# Shaping a nanobody against a carboxypeptidase regulatory-like domain

A tryptophan on a beta strand was the most distinctive residue of this site, its broad aromatic ring lying among polar and charged neighbours. The target was a carboxypeptidase regulatory-like domain-containing protein from an Actinomycetes bacterium, possibly a single domain of it, and the binder was a 124-residue nanobody. All structures and changes in binding described here were computed, and none was measured.

Target sequence: MTKLVGRVTVHGGEKVAETAVVELHNSVGDVVDQVQVDADGRYTYHLAPGSWSLNIWDAHGHRGKAEVELAEGDEKSCDIDLKEPEGGH

Starting nanobody: EVQLVESGGGLVQPGGSLRLSCAASGRISNVLTMGWYRQAPGKGRELVAGIIVINGGTGYADSVKGRFTISRDNAKNTLYLQMNSLRPEDTAVYYCAFMALLGPNSPSNTKDYWGQGTLVTVSS

In silico complex, binder last:
């Protein structure tokens, strides 16, 4: 059993990411879960040990991603600062 | 390749309204977000409004809150922007953008689709 927590922000951590969705993927890329962050931009997962990926986005066009490795009994923090889209006009 | 096409731009007096539309030229699977951006001459691109497909959550730039409304037609994958109480500072080229998931490994497999833009000019 492991625990993964974190806070989602924008603008270099200056502001909480409003309405952000955190999407959890297992090691083969399947979507396992989706949660909306709380009012402080925080999320929590209780996970089996292994490799996990996060994809995060909000209603303001910001996006981010993270990969984590969790060992048995780990409690890890993964804070993510979302970025604006690259490319386009 | 699938392209987004904006329409509804034009010349309008201050205080007027316009409704922008955005449609895809084909099917885009697994769209995560849809949004409107704008770029005034000599300025960087800025978000105007966005919507999260899975839960309908919306976000607006502070400068347009209360005046602009983003919406979508679920049946046709069409995105709209209702712009009311227009001001000269709203003058810009408006772009729609979709972010979509392209493959099974989501964090590295997203694609942004952009329209070519529609000009909105607010002038007396």

Numbering ran sequentially along each chain, without an antibody scheme. At the start, the nanobody's three binding loops, CDR1, CDR2 and CDR3, all met the target's tryptophan, W57, while its framework rested against target H60, P85 and G88. Each round edited the best design so far, called the template, and was compared with it.

## CDR1 and CDR2 around the tryptophan

Round 1 made the edit L32S in CDR1, where the leucine lay against target W57. Computed binding went down sharply. The variant could not be placed reliably on the target, so its contacts were unknown. A small, polar serine probably could not replace the nonpolar surface that leucine offered the ring.

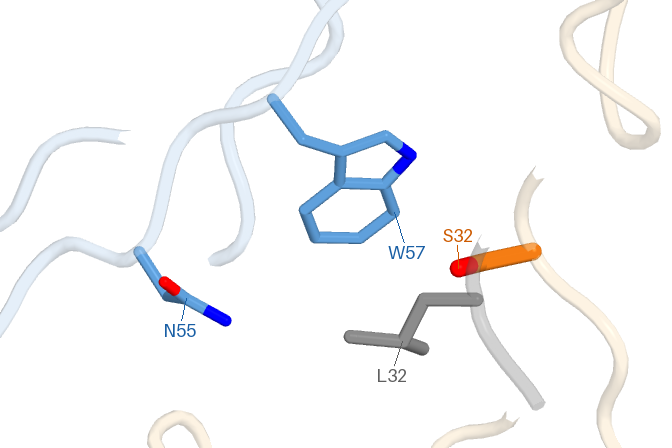
L32S beside target N55 and W57, with the old side chain in gray, the new one in orange and target residues in blue. The close-ups each come from a single predicted structure, whose polar contacts are dashed; the description keeps to bonds found in a majority of the models.

Round 2 tried G59L in CDR2, at a glycine that only grazed target A59 and H60. The variant ranked far lower, with no trustworthy binding arrangement. Leucine may have crowded this target loop, or the binder's backbone may have needed glycine's flexibility.

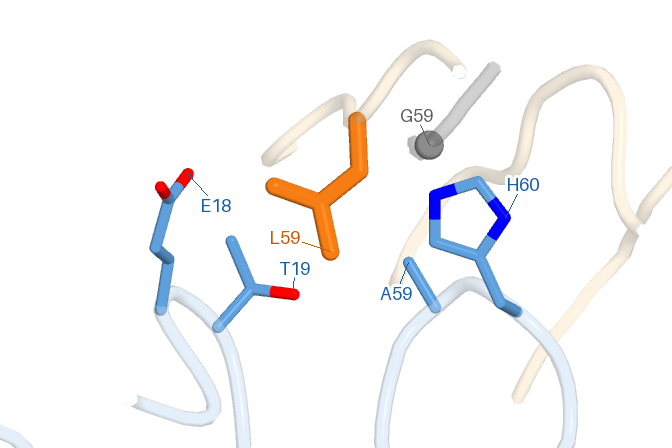
G59L near target E18, T19, A59 and H60.

Round 3 returned to the leucine on target W57 with L32Y. This came out behind in the prediction, though by less than serine had. Its placement was again uncertain. Aromatic rings can stack on tryptophan, but a long, rigid tyrosine perhaps fitted this space less well than leucine.

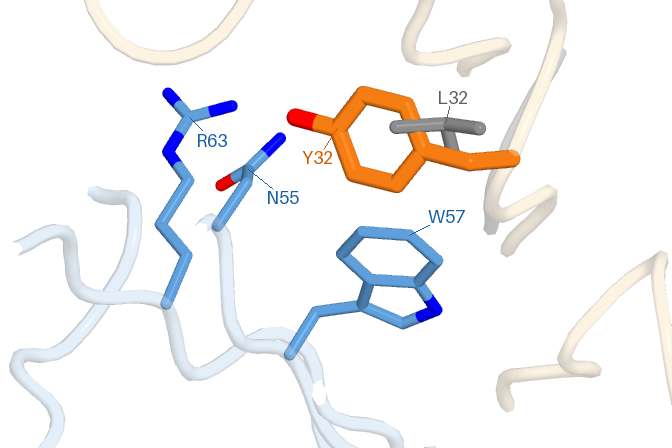
L32Y with target N55, W57 and R63.

## CDR3 across the strands

Round 4 introduced S108L in CDR3, where serine made only glancing contact with target K65. Predicted affinity increased, and the variant became the template. The leucine lay against target S53, N55, K65 and E67. Although these residues are polar, their side chains contain carbon segments, especially long in lysine, and the gain probably came from covering that surface.

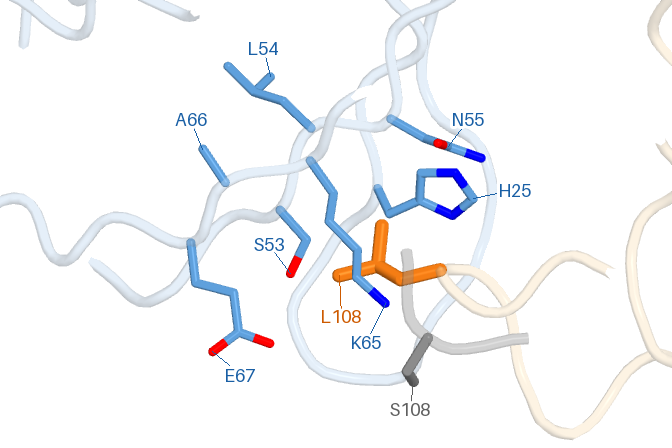
S108L among target H25, S53, N55, K65 and E67.

Round 5 combined M99L+L101R in CDR3. The methionine had rested on target W57 and R63, while the leucine had scarcely reached target N55. The pair came out far ahead in the prediction, and both edits were carried forward. Binder L99 kept the contact with R63, and R101 formed a salt bridge with target E23. That new charge pair was a plausible source of the gain, but neither edit was tested alone, so neither could take the credit.

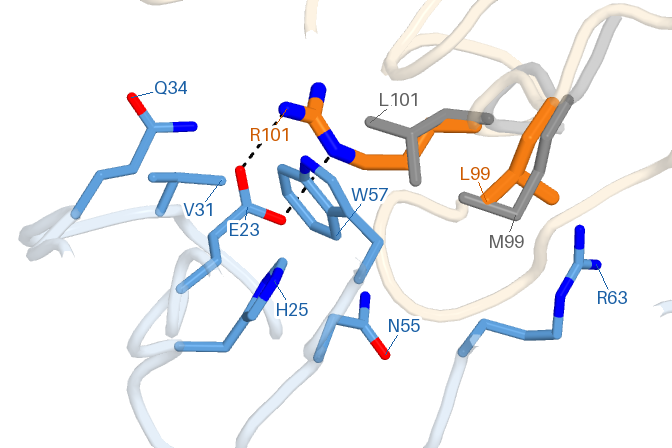
M99L+L101R with target E23, V31, N55, W57 and R63.

## The tryptophan and its neighbours

Round 6 paired L32F, at the leucine against target W57, with G50N, at a CDR2 glycine that brushed target A59. The combination was predicted to weaken binding greatly, and no dependable complex emerged. Both edits added bulk, so crowding was possible at either position.

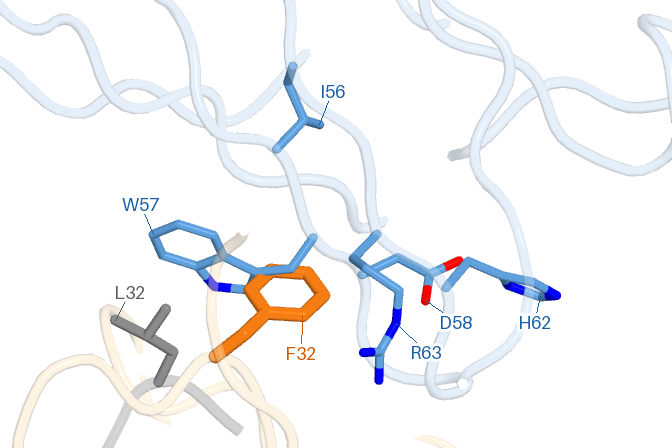
L32F, with the variant laid onto the template's pose, near target W57, D58, H62 and R63.

Round 7 made L32G+I54T. Binder L32 sat on target W57, and I54 in CDR2 lightly touched target V21 and Q34. Predicted affinity decreased steeply, and the binder's position was left unresolved. Removing the side chain that covered the tryptophan was a likely cost, although the threonine's share could not be separated out.

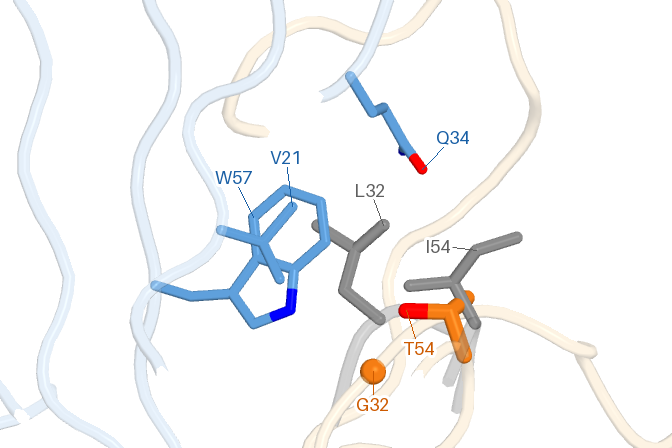
L32G+I54T with target V21, Q34 and W57.

## CDR3, the strands and the target's tail

Round 8 tested L99N+L108Q. In the template, binder L99 leaned on target R63, while L108 touched target S53 and made a backbone hydrogen bond to K65. The variant ranked lower. N99 still met R63, and Q108 lay against target H25 and G29, with a backbone hydrogen bond to target N55. Elsewhere, binder Y37 and R45 lost their contacts with P85 in the target's C-terminal tail, and binder P107 left target G29. Exchanging two leucines for polar amides may have altered how the loop sat, with effects reaching the framework.

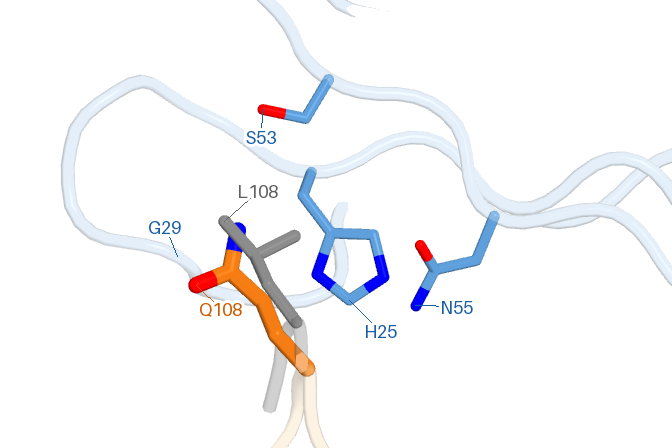
L108Q with target H25, G29, S53 and N55.

In round 9, D112E lengthened the CDR3 aspartate that formed a salt bridge with target R63. Computed binding went down by a wide margin. The glutamate kept the bridge, touched target P85 and E86, and hydrogen-bonded to the backbone of E86 and G87. Binder P107 and W114 also gained contacts, but binder R45 lost its hydrogen bonds to the backbone of target P85 and G87. The longer acid may have disturbed the framework's hold on the tail. A conservative edit that added contacts could thus still fare badly.

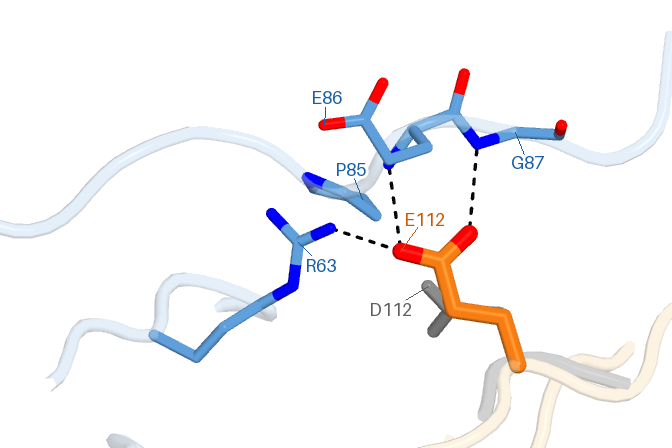
D112E with target R63, P85, E86 and G87.

Round 10 made L108I, at the leucine that touched target S53 and had a backbone hydrogen bond to K65. This edit was predicted to strengthen binding and entered the template. Isoleucine kept those contacts and also packed against target H25, L54, N55 and K65, although binder P107 lost its contact with target G29. Since the two side chains are isomers, shape was the likely explanation: branching nearer the backbone seemed to suit this stretch of sheet.

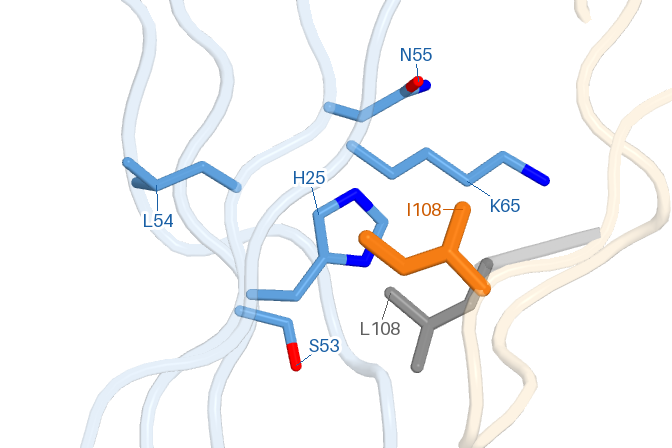
L108I against target H25, S53, L54, N55 and K65.

## The CDR2 patch and the middle of CDR3

Round 11 applied I52W to the CDR2 isoleucine nestled among target T19, V21, W57, D58 and A59. It came out far behind in the prediction, without a reliable binding mode. A position already so enclosed probably had no room for tryptophan's double ring.

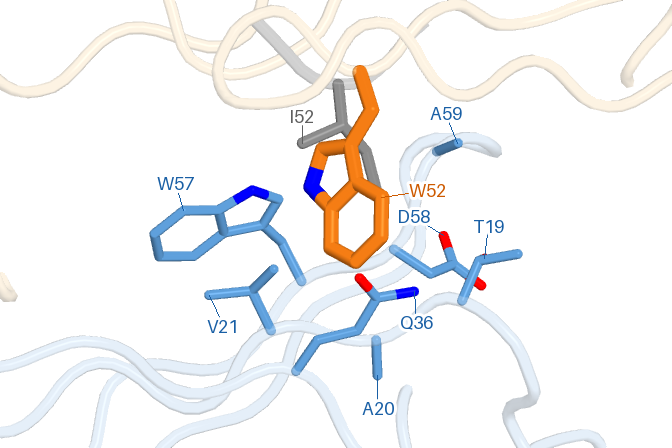
I52W among target T19, V21, W57, D58 and A59.

Round 12 tried I108F, where isoleucine spanned target H25, S53, L54, N55 and K65. Predicted affinity decreased. Phenylalanine touched target S53, K65 and E67, giving up the rest of that packing and the backbone hydrogen bond, while binder I54 gained a contact with target Q34. Together with the earlier variants, this suggested that the position suited a medium-sized aliphatic side chain better than a polar or aromatic one.

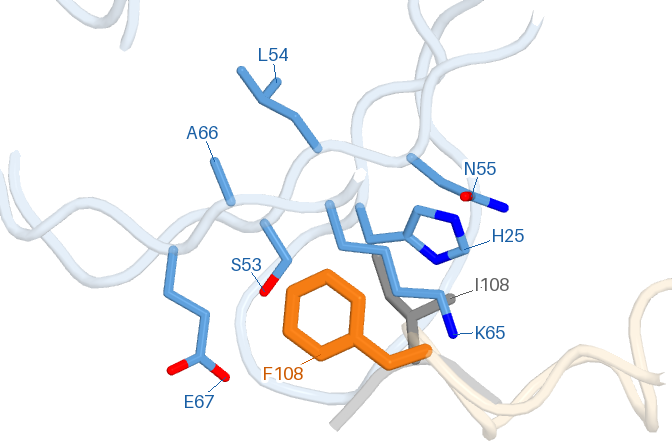
I108F with target H25, S53, N55, K65 and E67.

Round 13 made S106L, at a CDR3 serine that skimmed target S27, V28 and G29. The variant ranked lower than the template. The leucine found no consistent partner on the target, and binder I108 stopped packing against target K65. The edit may have unsettled a useful neighbour while offering nothing in return.

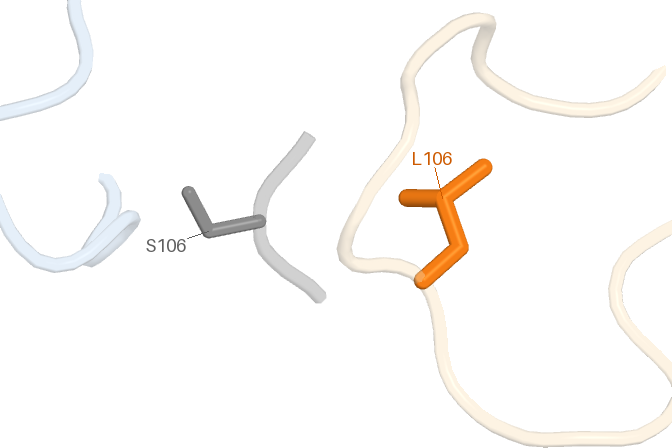
S106L, with the old binder laid onto the new pose and no target residue close enough to be drawn.

## The surface formed by target W57 and R63

Round 14 introduced L99F, at the leucine resting on target R63. Computed binding went down markedly, and the binder shifted on the target. F99 met target G61 and P85, binder T33 moved from target W57 to A59, and binder T110 engaged R63. Binder Y37 and R45 lost their contacts with P85. The larger ring apparently could be accommodated only by rearranging the interface.

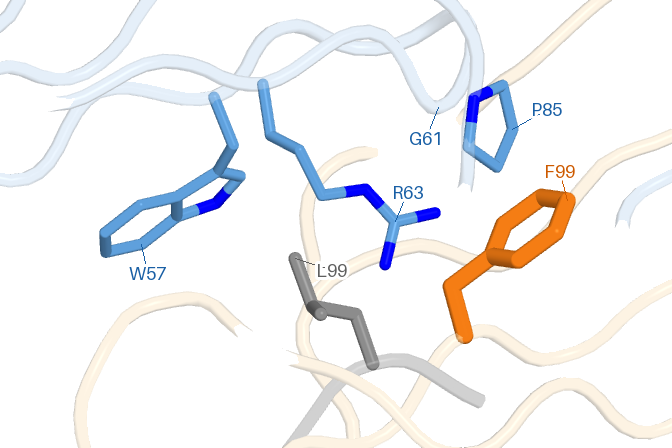
L99F with target W57, G61, R63 and P85.

Round 15 tested L32F alone, again replacing the leucine against target W57. The prediction put it far behind the template. Phenylalanine still touched W57, but binder T33 lost that residue, Y37 lost target P85 and L99 lost target R63, while binder I54 gained target Q34. The ring seemed to keep its own contact at the expense of others. With both smaller and larger replacements ranking lower, leucine probably offered the closest fit of those tried.

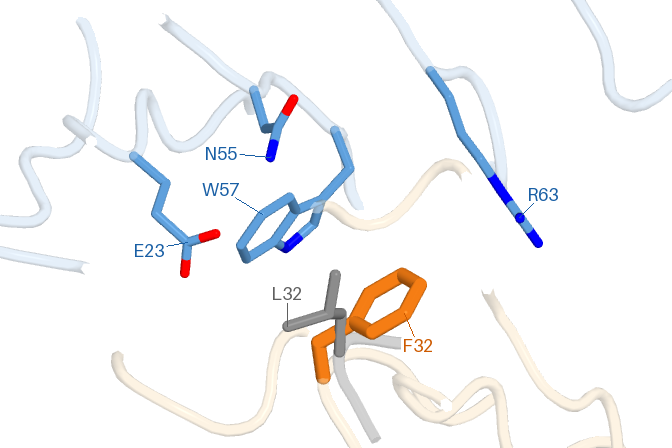
L32F with target E23, N55, W57 and R63.

Round 16 made L99S, at the leucine that lay against target R63. This was predicted to weaken binding substantially. Both S99 and binder T110 hydrogen-bonded to R63, but binder Y37 came off target P85, and R45 lost its bonds to the backbone of P85 and G87. Every variant that replaced L99 had lost framework contacts with P85, suggesting that this leucine helped keep the framework aligned with the tail.

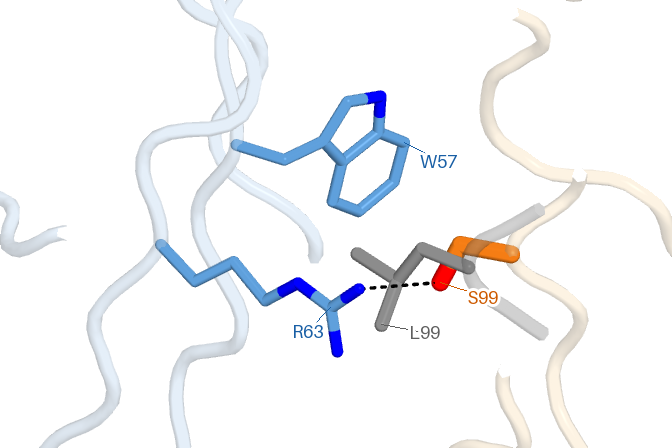
L99S with target W57 and R63.

## The whole interface

The best design was the template from round 10, which carried M99L+L101R+S108I and ranked far higher than the start.

Final nanobody: EVQLVESGGGLVQPGGSLRLSCAASGRISNVLTMGWYRQAPGKGRELVAGIIVINGGTGYADSVKGRFTISRDNAKNTLYLQMNSLRPEDTAVYYCAFLARLGPNSPINTKDYWGQGTLVTVSS

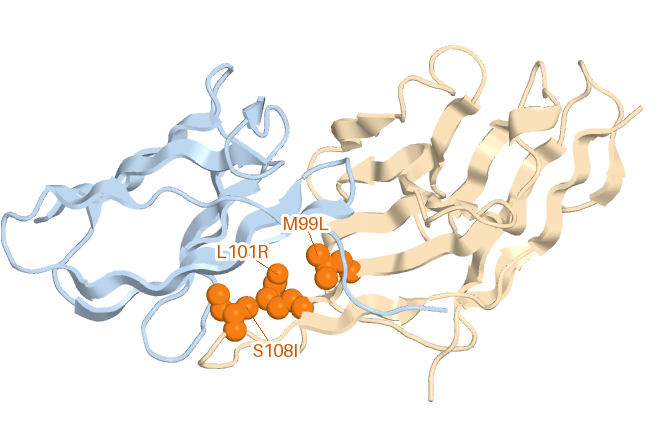
The final complex, with the target in pale blue, the binder in pale orange and side chains that differ from the start as orange spheres.

In this confidently modelled complex, binder L32, T33 and I52 covered target W57, and binder N55 hydrogen-bonded to target Q36. The framework also took part: L47 met target H60, while Y37, R45, Y95 and W114 held the tail between target P85 and H89.

The predictions favored medium-sized, branched aliphatic side chains at the binder's main packing positions: leucine at 32 and 99, and isoleucine at 52 and 108. Beside these, the favored design had complementary charges, with aspartate at 112 facing target R63 and arginine at 101 facing target E23, although the arginine's benefit was seen only together with M99L.

The predictions argued against aromatic rings at those packing positions, small or polar residues at 32 and 99, leucine at 59 or 106, and glutamate at 112. Overall, they favored side chains that fitted the strands closely while preserving the framework's contacts with the target's tail.